User: The target is a phycobilisome protein from Cyanobacteriota.

Target sequence: MNHTLLNSIRESDGRYLSDLELRPLAQFVASFDTRFKTYARLRADGETLVLNALRQLMVGSYREVVQAHGAKCRRDMLYTLECIAKAVLIDDPDGFMEEYVMWMQNITRALHKQDSAIAAYRSLQAQVLAALPEASAQLINSYLDKLIQALSDGL

Starting binder: GSLFDEEAEKIARKLLYRLLDIAFDLAEAAGDNDERIDKIIKEIYKIAKFLIKLDVEVKDILKFMKKRLKKVKKKNPKAYKKAKKVYKKVKKMQ

Folding the sequences together gives this model.
Amino acid sequence: MNHTLLNSIRESDGRYLSDLELRPLAQFVASFDTRFKTYARLRADGETLVLNALRQLMVGSYREVVQAHGAKCRRDMLYTLECIAKAVLIDDPDGFMEEYVMWMQNITRALHKQDSAIAAYRSLQAQVLAALPEASAQLINSYLDKLIQALSDGL
Amino acid sequence: GSLFDEEAEKIARKLLYRLLDIAFDLAEAAGDNDERIDKIIKEIYKIAKFLIKLDVEVKDILKFMKKRLKKVKKKNPKAYKKAKKVYKKVKKMQ
Repeated sequence: MNHTLLNSIRESDGRYLSDLELRPLAQFVASFDTRFKTYARLRADGETLVLNALRQLMVGSYREVVQAHGAKCRRDMLYTLECIAKAVLIDDPDGFMEEYVMWMQNITRALHKQDSAIAAYRSLQAQVLAALPEASAQLINSYLDKLIQALSDGL
Repeated sequence: GSLFDEEAEKIARKLLYRLLDIAFDLAEAAGDNDERIDKIIKEIYKIAKFLIKLDVEVKDILKFMKKRLKKVKKKNPKAYKKAKKVYKKVKKMQ
């Protein structure tokens, strides 16, 4: 379900929405099982995914950044996964972009941390692919792709 | 504390109840179209099951459906017969 359907539900009574095609309702319902499973896995495994992503980052050229700022990186990456989990459950990728990604792009650019942030989220994508079912991993990584693209645009 | 608060689940429950309400509106308006009625009834059942996955009590779902079934019975008796079968299926999930 996209932002338009959510706004229609919020702004009108049931009569207005009953004029909509059955298809948007059916699409939201059909995808719900995958979205709920993905949400549940992020809730259960999110911290492990982030810690493993940071361990992998420690192997490469960003070791010193992780050593100096690891606790902050962990908290920021966990919050990102929480934002993704919420957006996945309610099927609101536009909300994720507007409410989170734009602010992260601005903050990361101002601090000149784009390269290390991109590397961390690519490491997280690899952990997600390795640990989660393909449907859930592709869904999560589609959100991380949007964040990585926004961070890259600030370079 | 918890990585995730329950705010997302609260929103999802509200959305699913609104969709359930819309599905009953569609059932009332489906006319004599068996194929359309069957599709709508399948969606009602799926939405009810997802509310249960989000920890909504079956008794609350049944109360909502019973109220809507009274309207469907008046406006579309054919859809009512099929929707009542779903009500019974949900009742067995208690």

Model: All structures and binding effects here are inferred by computation rather than observed.

User: Where do predictions place the binder substitutions L26I, E43R and F50W relative to the starting design?

Model: Far below it. Originally, Glu43 and Phe50 in the binder's second helix meet target Ala26, Val29, Phe32 and Asp33, while Leu26 grazes target Leu22. Tryptophan may be too bulky, but the variant has no reliable pose to examine.

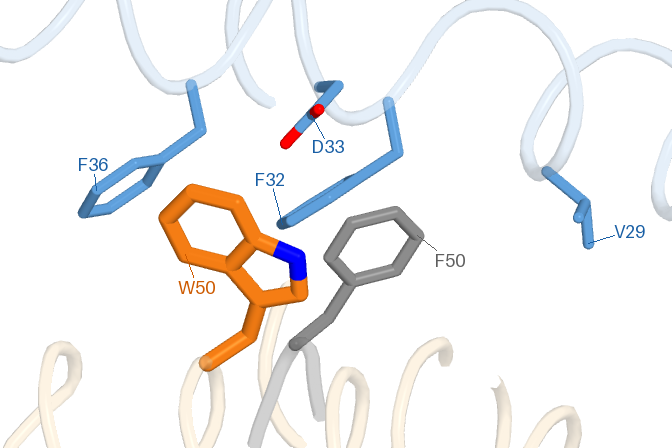
F50W near target Val29, Phe32 and Asp33, with the old side chain gray, the new orange and target residues blue. In every panel, a dashed line is a polar contact in that particular model; the description keeps to bonds found in a majority of the models.

User: Is the E9T, L15F, L26D variant predicted to bind more tightly than the running best?

Model: No, far less tightly, and its placement is uncertain. In the binder's first helix, Glu9 normally hydrogen-bonds to target Tyr39 and forms a salt bridge with Arg43, which uncharged threonine cannot do. Leu15 normally rests against target Met1 and Ile90.

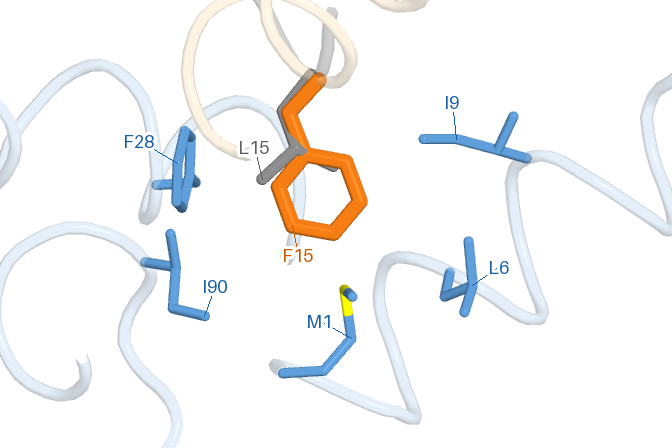
L15F near target Met1, Phe28 and Ile90.

User: With F4Y, L15H and R18P, would you expect a stronger or weaker binder?

Model: Much weaker in the prediction, with no dependable pose. Binder Phe4, in the opening loop, normally nestles among target Leu42, Arg43, Glu82 and Ala85. Histidine makes binder position 15 more polar, and proline could disrupt the first helix.

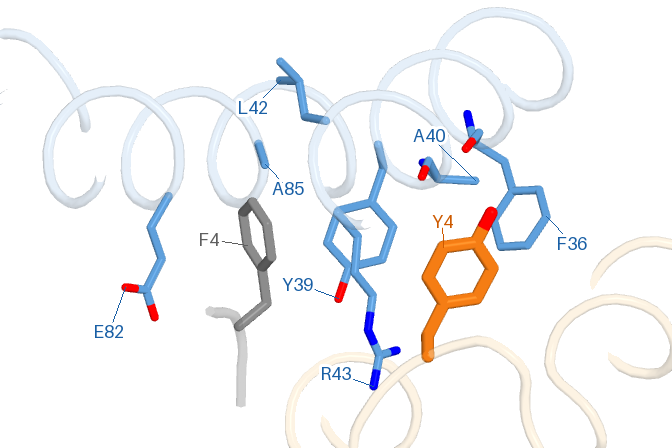
F4Y, overlaid on the earlier pose, near target Leu42, Arg43 and Glu82.

User: Are E43S and F50I bad news for predicted binding?

Model: Yes, predicted binding falls. Binder Ser43 touches target Leu25 instead of Ala26. Binder Ile50 keeps target Phe32 but loses Val29 and Asp33, suggesting that the short, branched side chain covers too little surface.

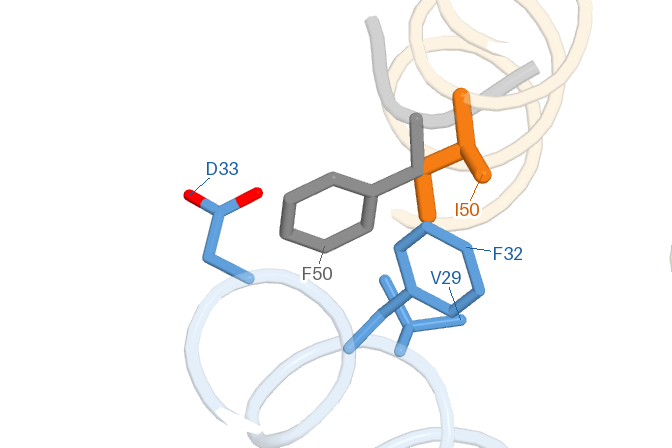
F50I near target Val29, Phe32 and Asp33.

User: True or false: L3I, A8S and E43K together strengthen predicted binding.

Model: False; predicted binding gets weaker. Binder Ile3 gains packing against target Leu78, Leu81 and Glu82, Ser8 keeps target Lys86, and Lys43 adds target Leu25. These contacts don't explain the decline.

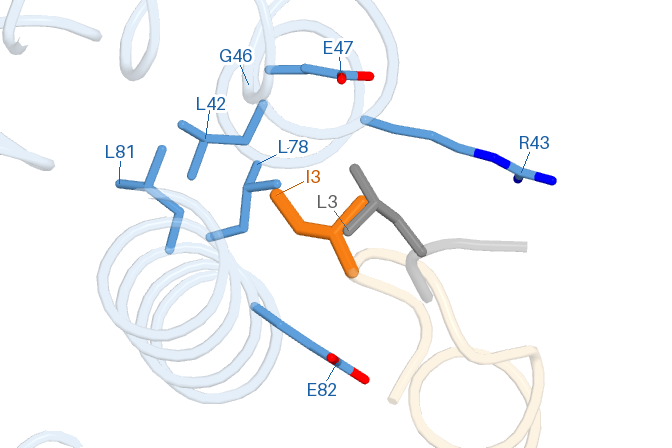
L3I near target Leu78, Leu81 and Glu82.

User: Where does the A23L, L26M, K42L variant land relative to the running best?

Model: Above it in the predictions, so all three carry forward. Binder Leu23 settles against target Leu25, which alanine only brushed. Binder Met26 reaches target Leu17 and Leu22, where leucine only skimmed Leu22. Longer nonpolar side chains probably fill this hydrophobic patch better. Binder position 42 has no lasting contact before or after.

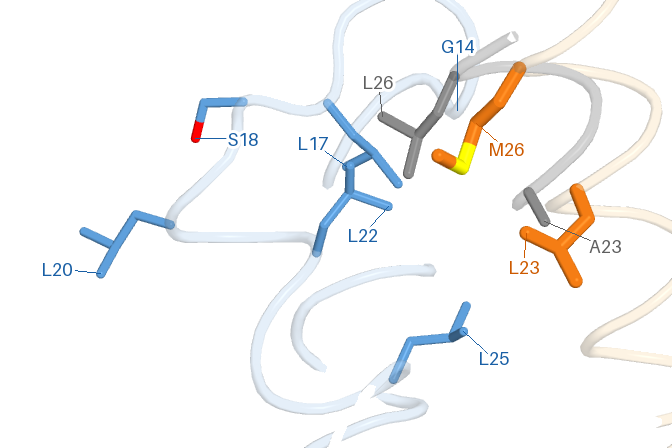
L26M and A23L near target Leu17, Leu22 and Leu25.

User: Do F4Y and E9L give tighter predicted binding?

Model: No, it is less tight. Binder Tyr4 only grazes target Arg43, giving up phenylalanine's snug fit, perhaps because its hydroxyl lacks room. Binder Leu9 still touches target Tyr39 but loses the hydrogen bond and the Arg43 salt bridge.

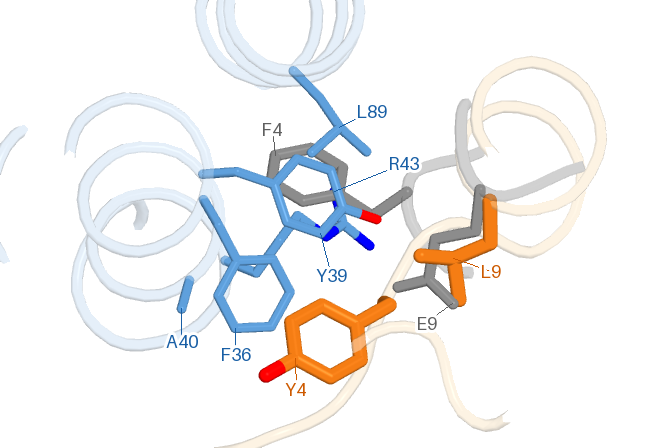
F4Y and E9L near target Tyr39 and Arg43, with the old binder overlaid on the new pose.

User: Would A8R, E9P and R18K make the modelled binder stronger or weaker?

Model: Much weaker, with no trustworthy modelled pose. Binder Ala8 normally lies against target Lys86, where arginine would bring bulk and like charge. Proline removes binder Glu9's carboxylate and may distort the helix.

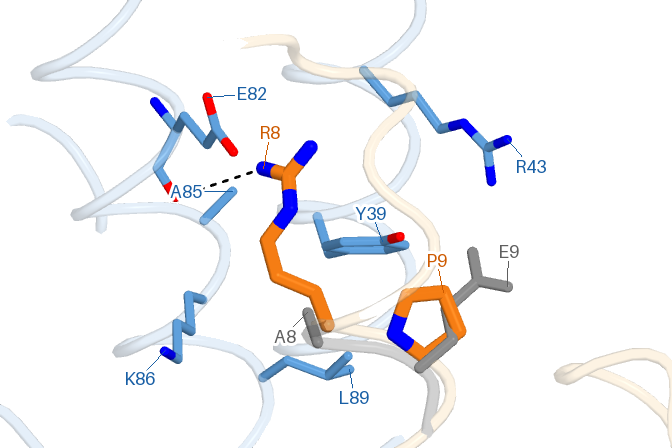
A8R and E9P near target Tyr39, Arg43 and Lys86.

User: Do E9G, L23V and K46R spell trouble for predicted binding?

Model: Yes, the predicted loss is large. Binder Val23 and Arg46 retain target Leu25 and Val29, respectively, but Gly9 has no steady contact. Losing glutamate's hold on target Tyr39 and Arg43 is the likeliest cause.

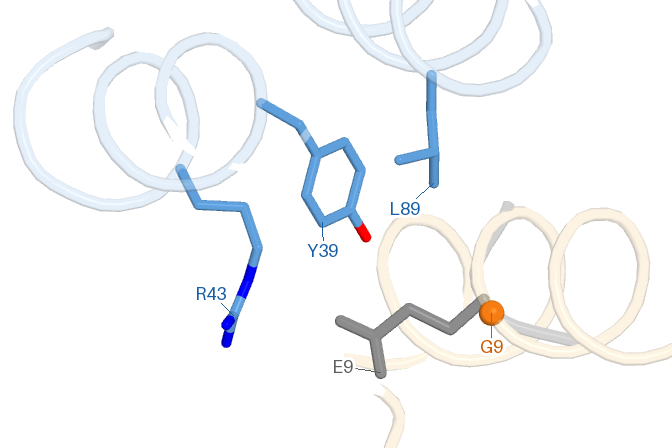
E9G near target Tyr39 and Arg43.

User: True or false: F50Q with K53M strengthens predicted binding.

Model: True, predicted binding improves, and both are kept. Binder Gln50 stays against target Phe32 and adds a hydrogen bond to Val29's backbone. Binder Met53 trades lysine's salt bridge with target Asp33 for packing across Phe32, Asp33 and Phe36. Methionine plausibly suits these aromatic rings, though neither substitution appears alone.

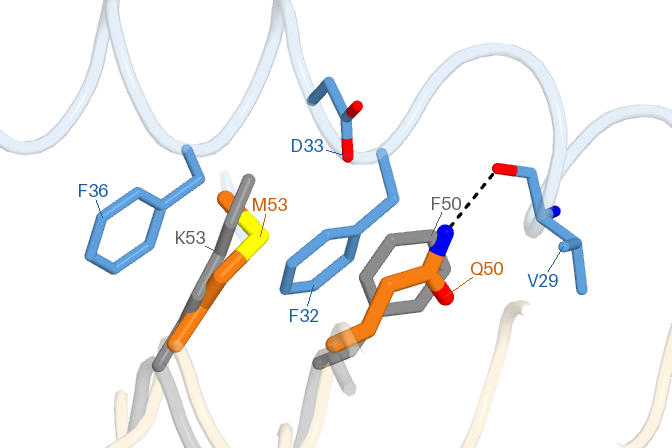
F50Q and K53M near target Val29, Phe32, Asp33 and Phe36.

User: How does the E9M, I22V, R36E variant compare with the running best?

Model: It is predicted to fall below, and the pose shifts. Binder Met9 leaves target Tyr39 and Arg43 for Leu89, while Val22 moves from target Ile9 to Leu17. Reversing the charge at binder position 36 removes its salt bridge with target Asp19.

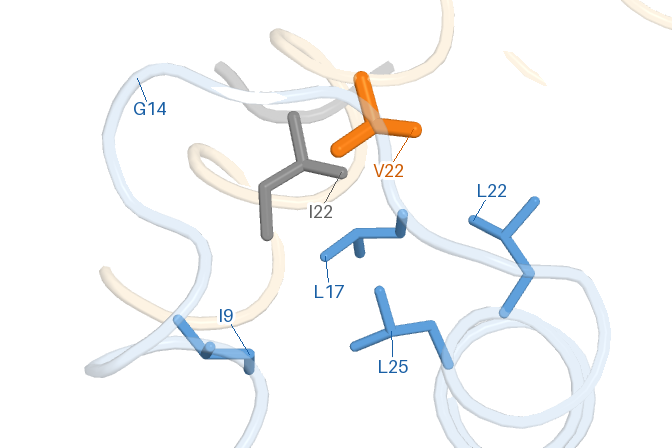
I22V near target Ile9 and Leu17.

User: Is tighter binding predicted with G1M, Q50V and M53K?

Model: No, it is far less tight. Binder Met1 gains target Arg43 and Ala44, but Val50 cannot make glutamine's hydrogen bond. Binder Lys53 restores the salt bridge to target Asp33 while losing Phe32 and Phe36, suggesting the charge pair is insufficient compensation.

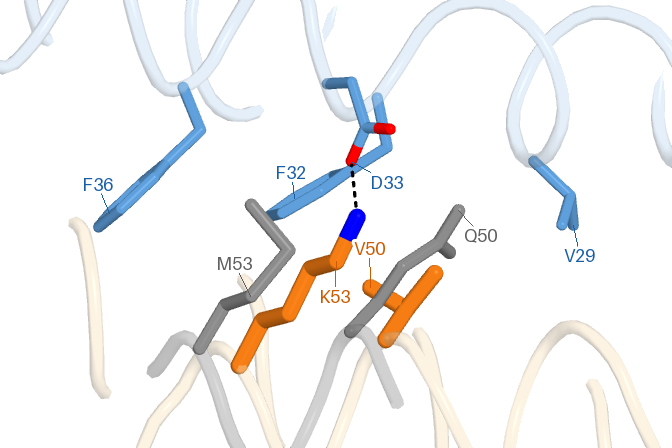
M53K and Q50V near target Val29, Phe32, Asp33 and Phe36.

User: Would you expect A12G and L54I to strengthen or weaken the binder?

Model: They weaken predicted binding greatly. Binder Gly12 lacks the methyl group that rested on target Leu89, and may loosen the helix. Binder Ile54, branching nearer the backbone than leucine, keeps target Phe36 but loses Phe32. Binder Glu9 also lets go of target Tyr39.

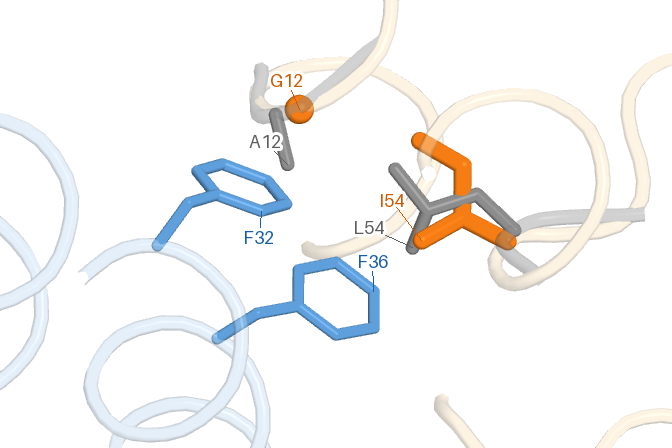
L54I and A12G with target Phe32 and Phe36, the old binder overlaid on the new pose.

User: Are A29G, R36Y and E43N bad news for predicted binding?

Model: No, they are predicted to be good news, and all carry forward. Binder Tyr36 swaps arginine's salt bridge for a hydrogen bond to target Leu17's backbone and packing against Ser18, Asp19 and Leu22. Binder Lys39 now pairs with target Asp19, and Asn43 meets target Ala26. Binder Gly29 mostly releases target Arg15, which binder Glu28 picks up. Tyrosine's broad contact may drive the gain, but it isn't isolated.

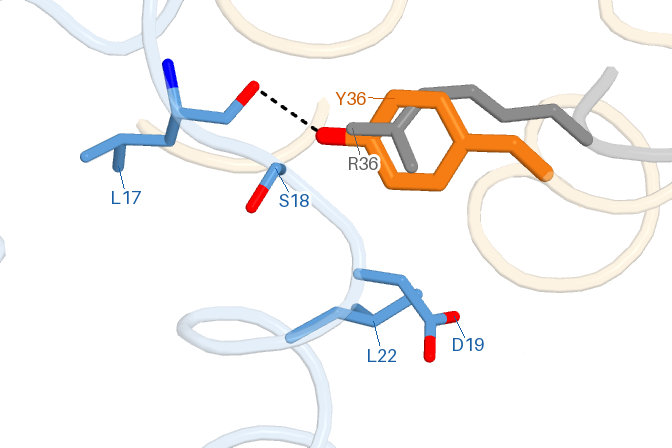
R36Y near target Leu17, Ser18, Asp19 and Leu22.

User: True or false: E7Q, E9D and M26Q strengthen predicted binding.

Model: False; predicted binding is essentially unchanged, so the running best stays. Binder Asp9 preserves glutamate's bonds to target Tyr39 and Arg43. Binder Gln7 loses a salt bridge with target Lys86, while Gln26 exchanges packing on target Gly14 and Leu22 for backbone hydrogen bonds to Arg15 and Leu17. These effects may cancel.

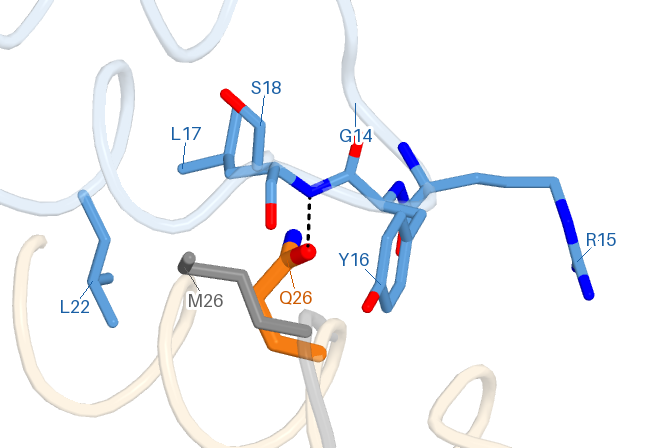
M26Q near target Arg15, Leu17 and Leu22.

User: Where do E28D, K46V and Q50E land relative to the running best?

Model: Far below it in the predictions. The shorter binder Asp28 loses target Arg15, although Val46 retains target Val29. Binder Glu50 loses glutamine's hydrogen bonds to target Val29 and Asp33, probably because its carboxylate cannot donate them and repels the aspartate.

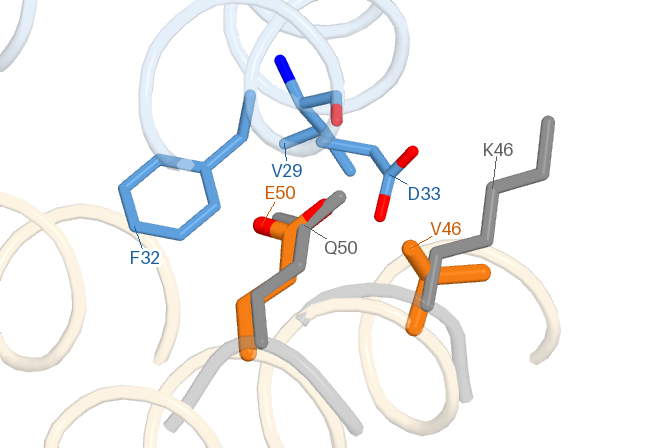
Q50E and K46V near target Val29, Phe32 and Asp33.

User: Which design is best overall, and what does this target want?

Model: The round 14 design, carrying A23L, L26M, A29G, R36Y, K42L, E43N, F50Q and K53M, is predicted to bind far better than the start, with a confidently modelled interface.

Final binder: GSLFDEEAEKIARKLLYRLLDILFDMAEGAGDNDEYIDKIILNIYKIAKQLIMLDVEVKDILKFMKKRLKKVKKKNPKAYKKAKKVYKKVKKMQ

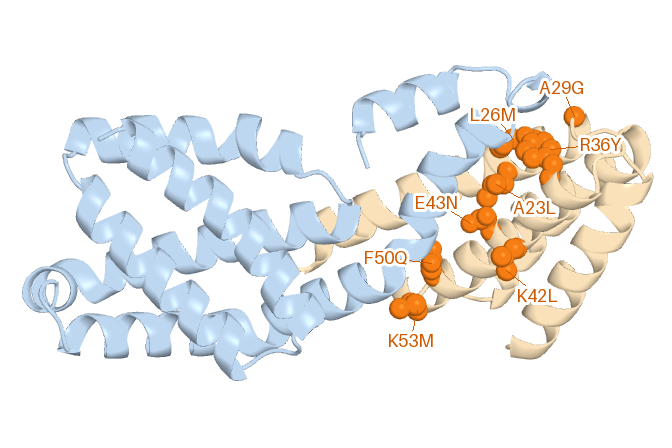
The final complex, with the target pale blue, the binder pale orange and substituted side chains as orange spheres.

Although substitutions always come in groups, the predictions favor a consistent pattern. At one end of the interface, keep binder Phe4 against target Leu42 and Ala85, and an acidic side chain at binder position 9 facing target Tyr39 and Arg43. Binder Ala8, Ala12 and Leu15 supply nonpolar contact with target Lys86, Leu89 and Ile90.

Around target Leu17, Leu22 and Leu25, they favor side chains with reach: binder Leu23, Tyr36, and methionine or possibly glutamine at 26. Along target Val29 to Phe36, they favor a neutral hydrogen-bond donor, glutamine, at binder position 50, beside nonpolar Met53 and Leu54.

The predictions argue against proline in the first helix, glycine at binder position 12, tyrosine at 4, losing the acid at 9, and bulky, short branched or acidic side chains at 50.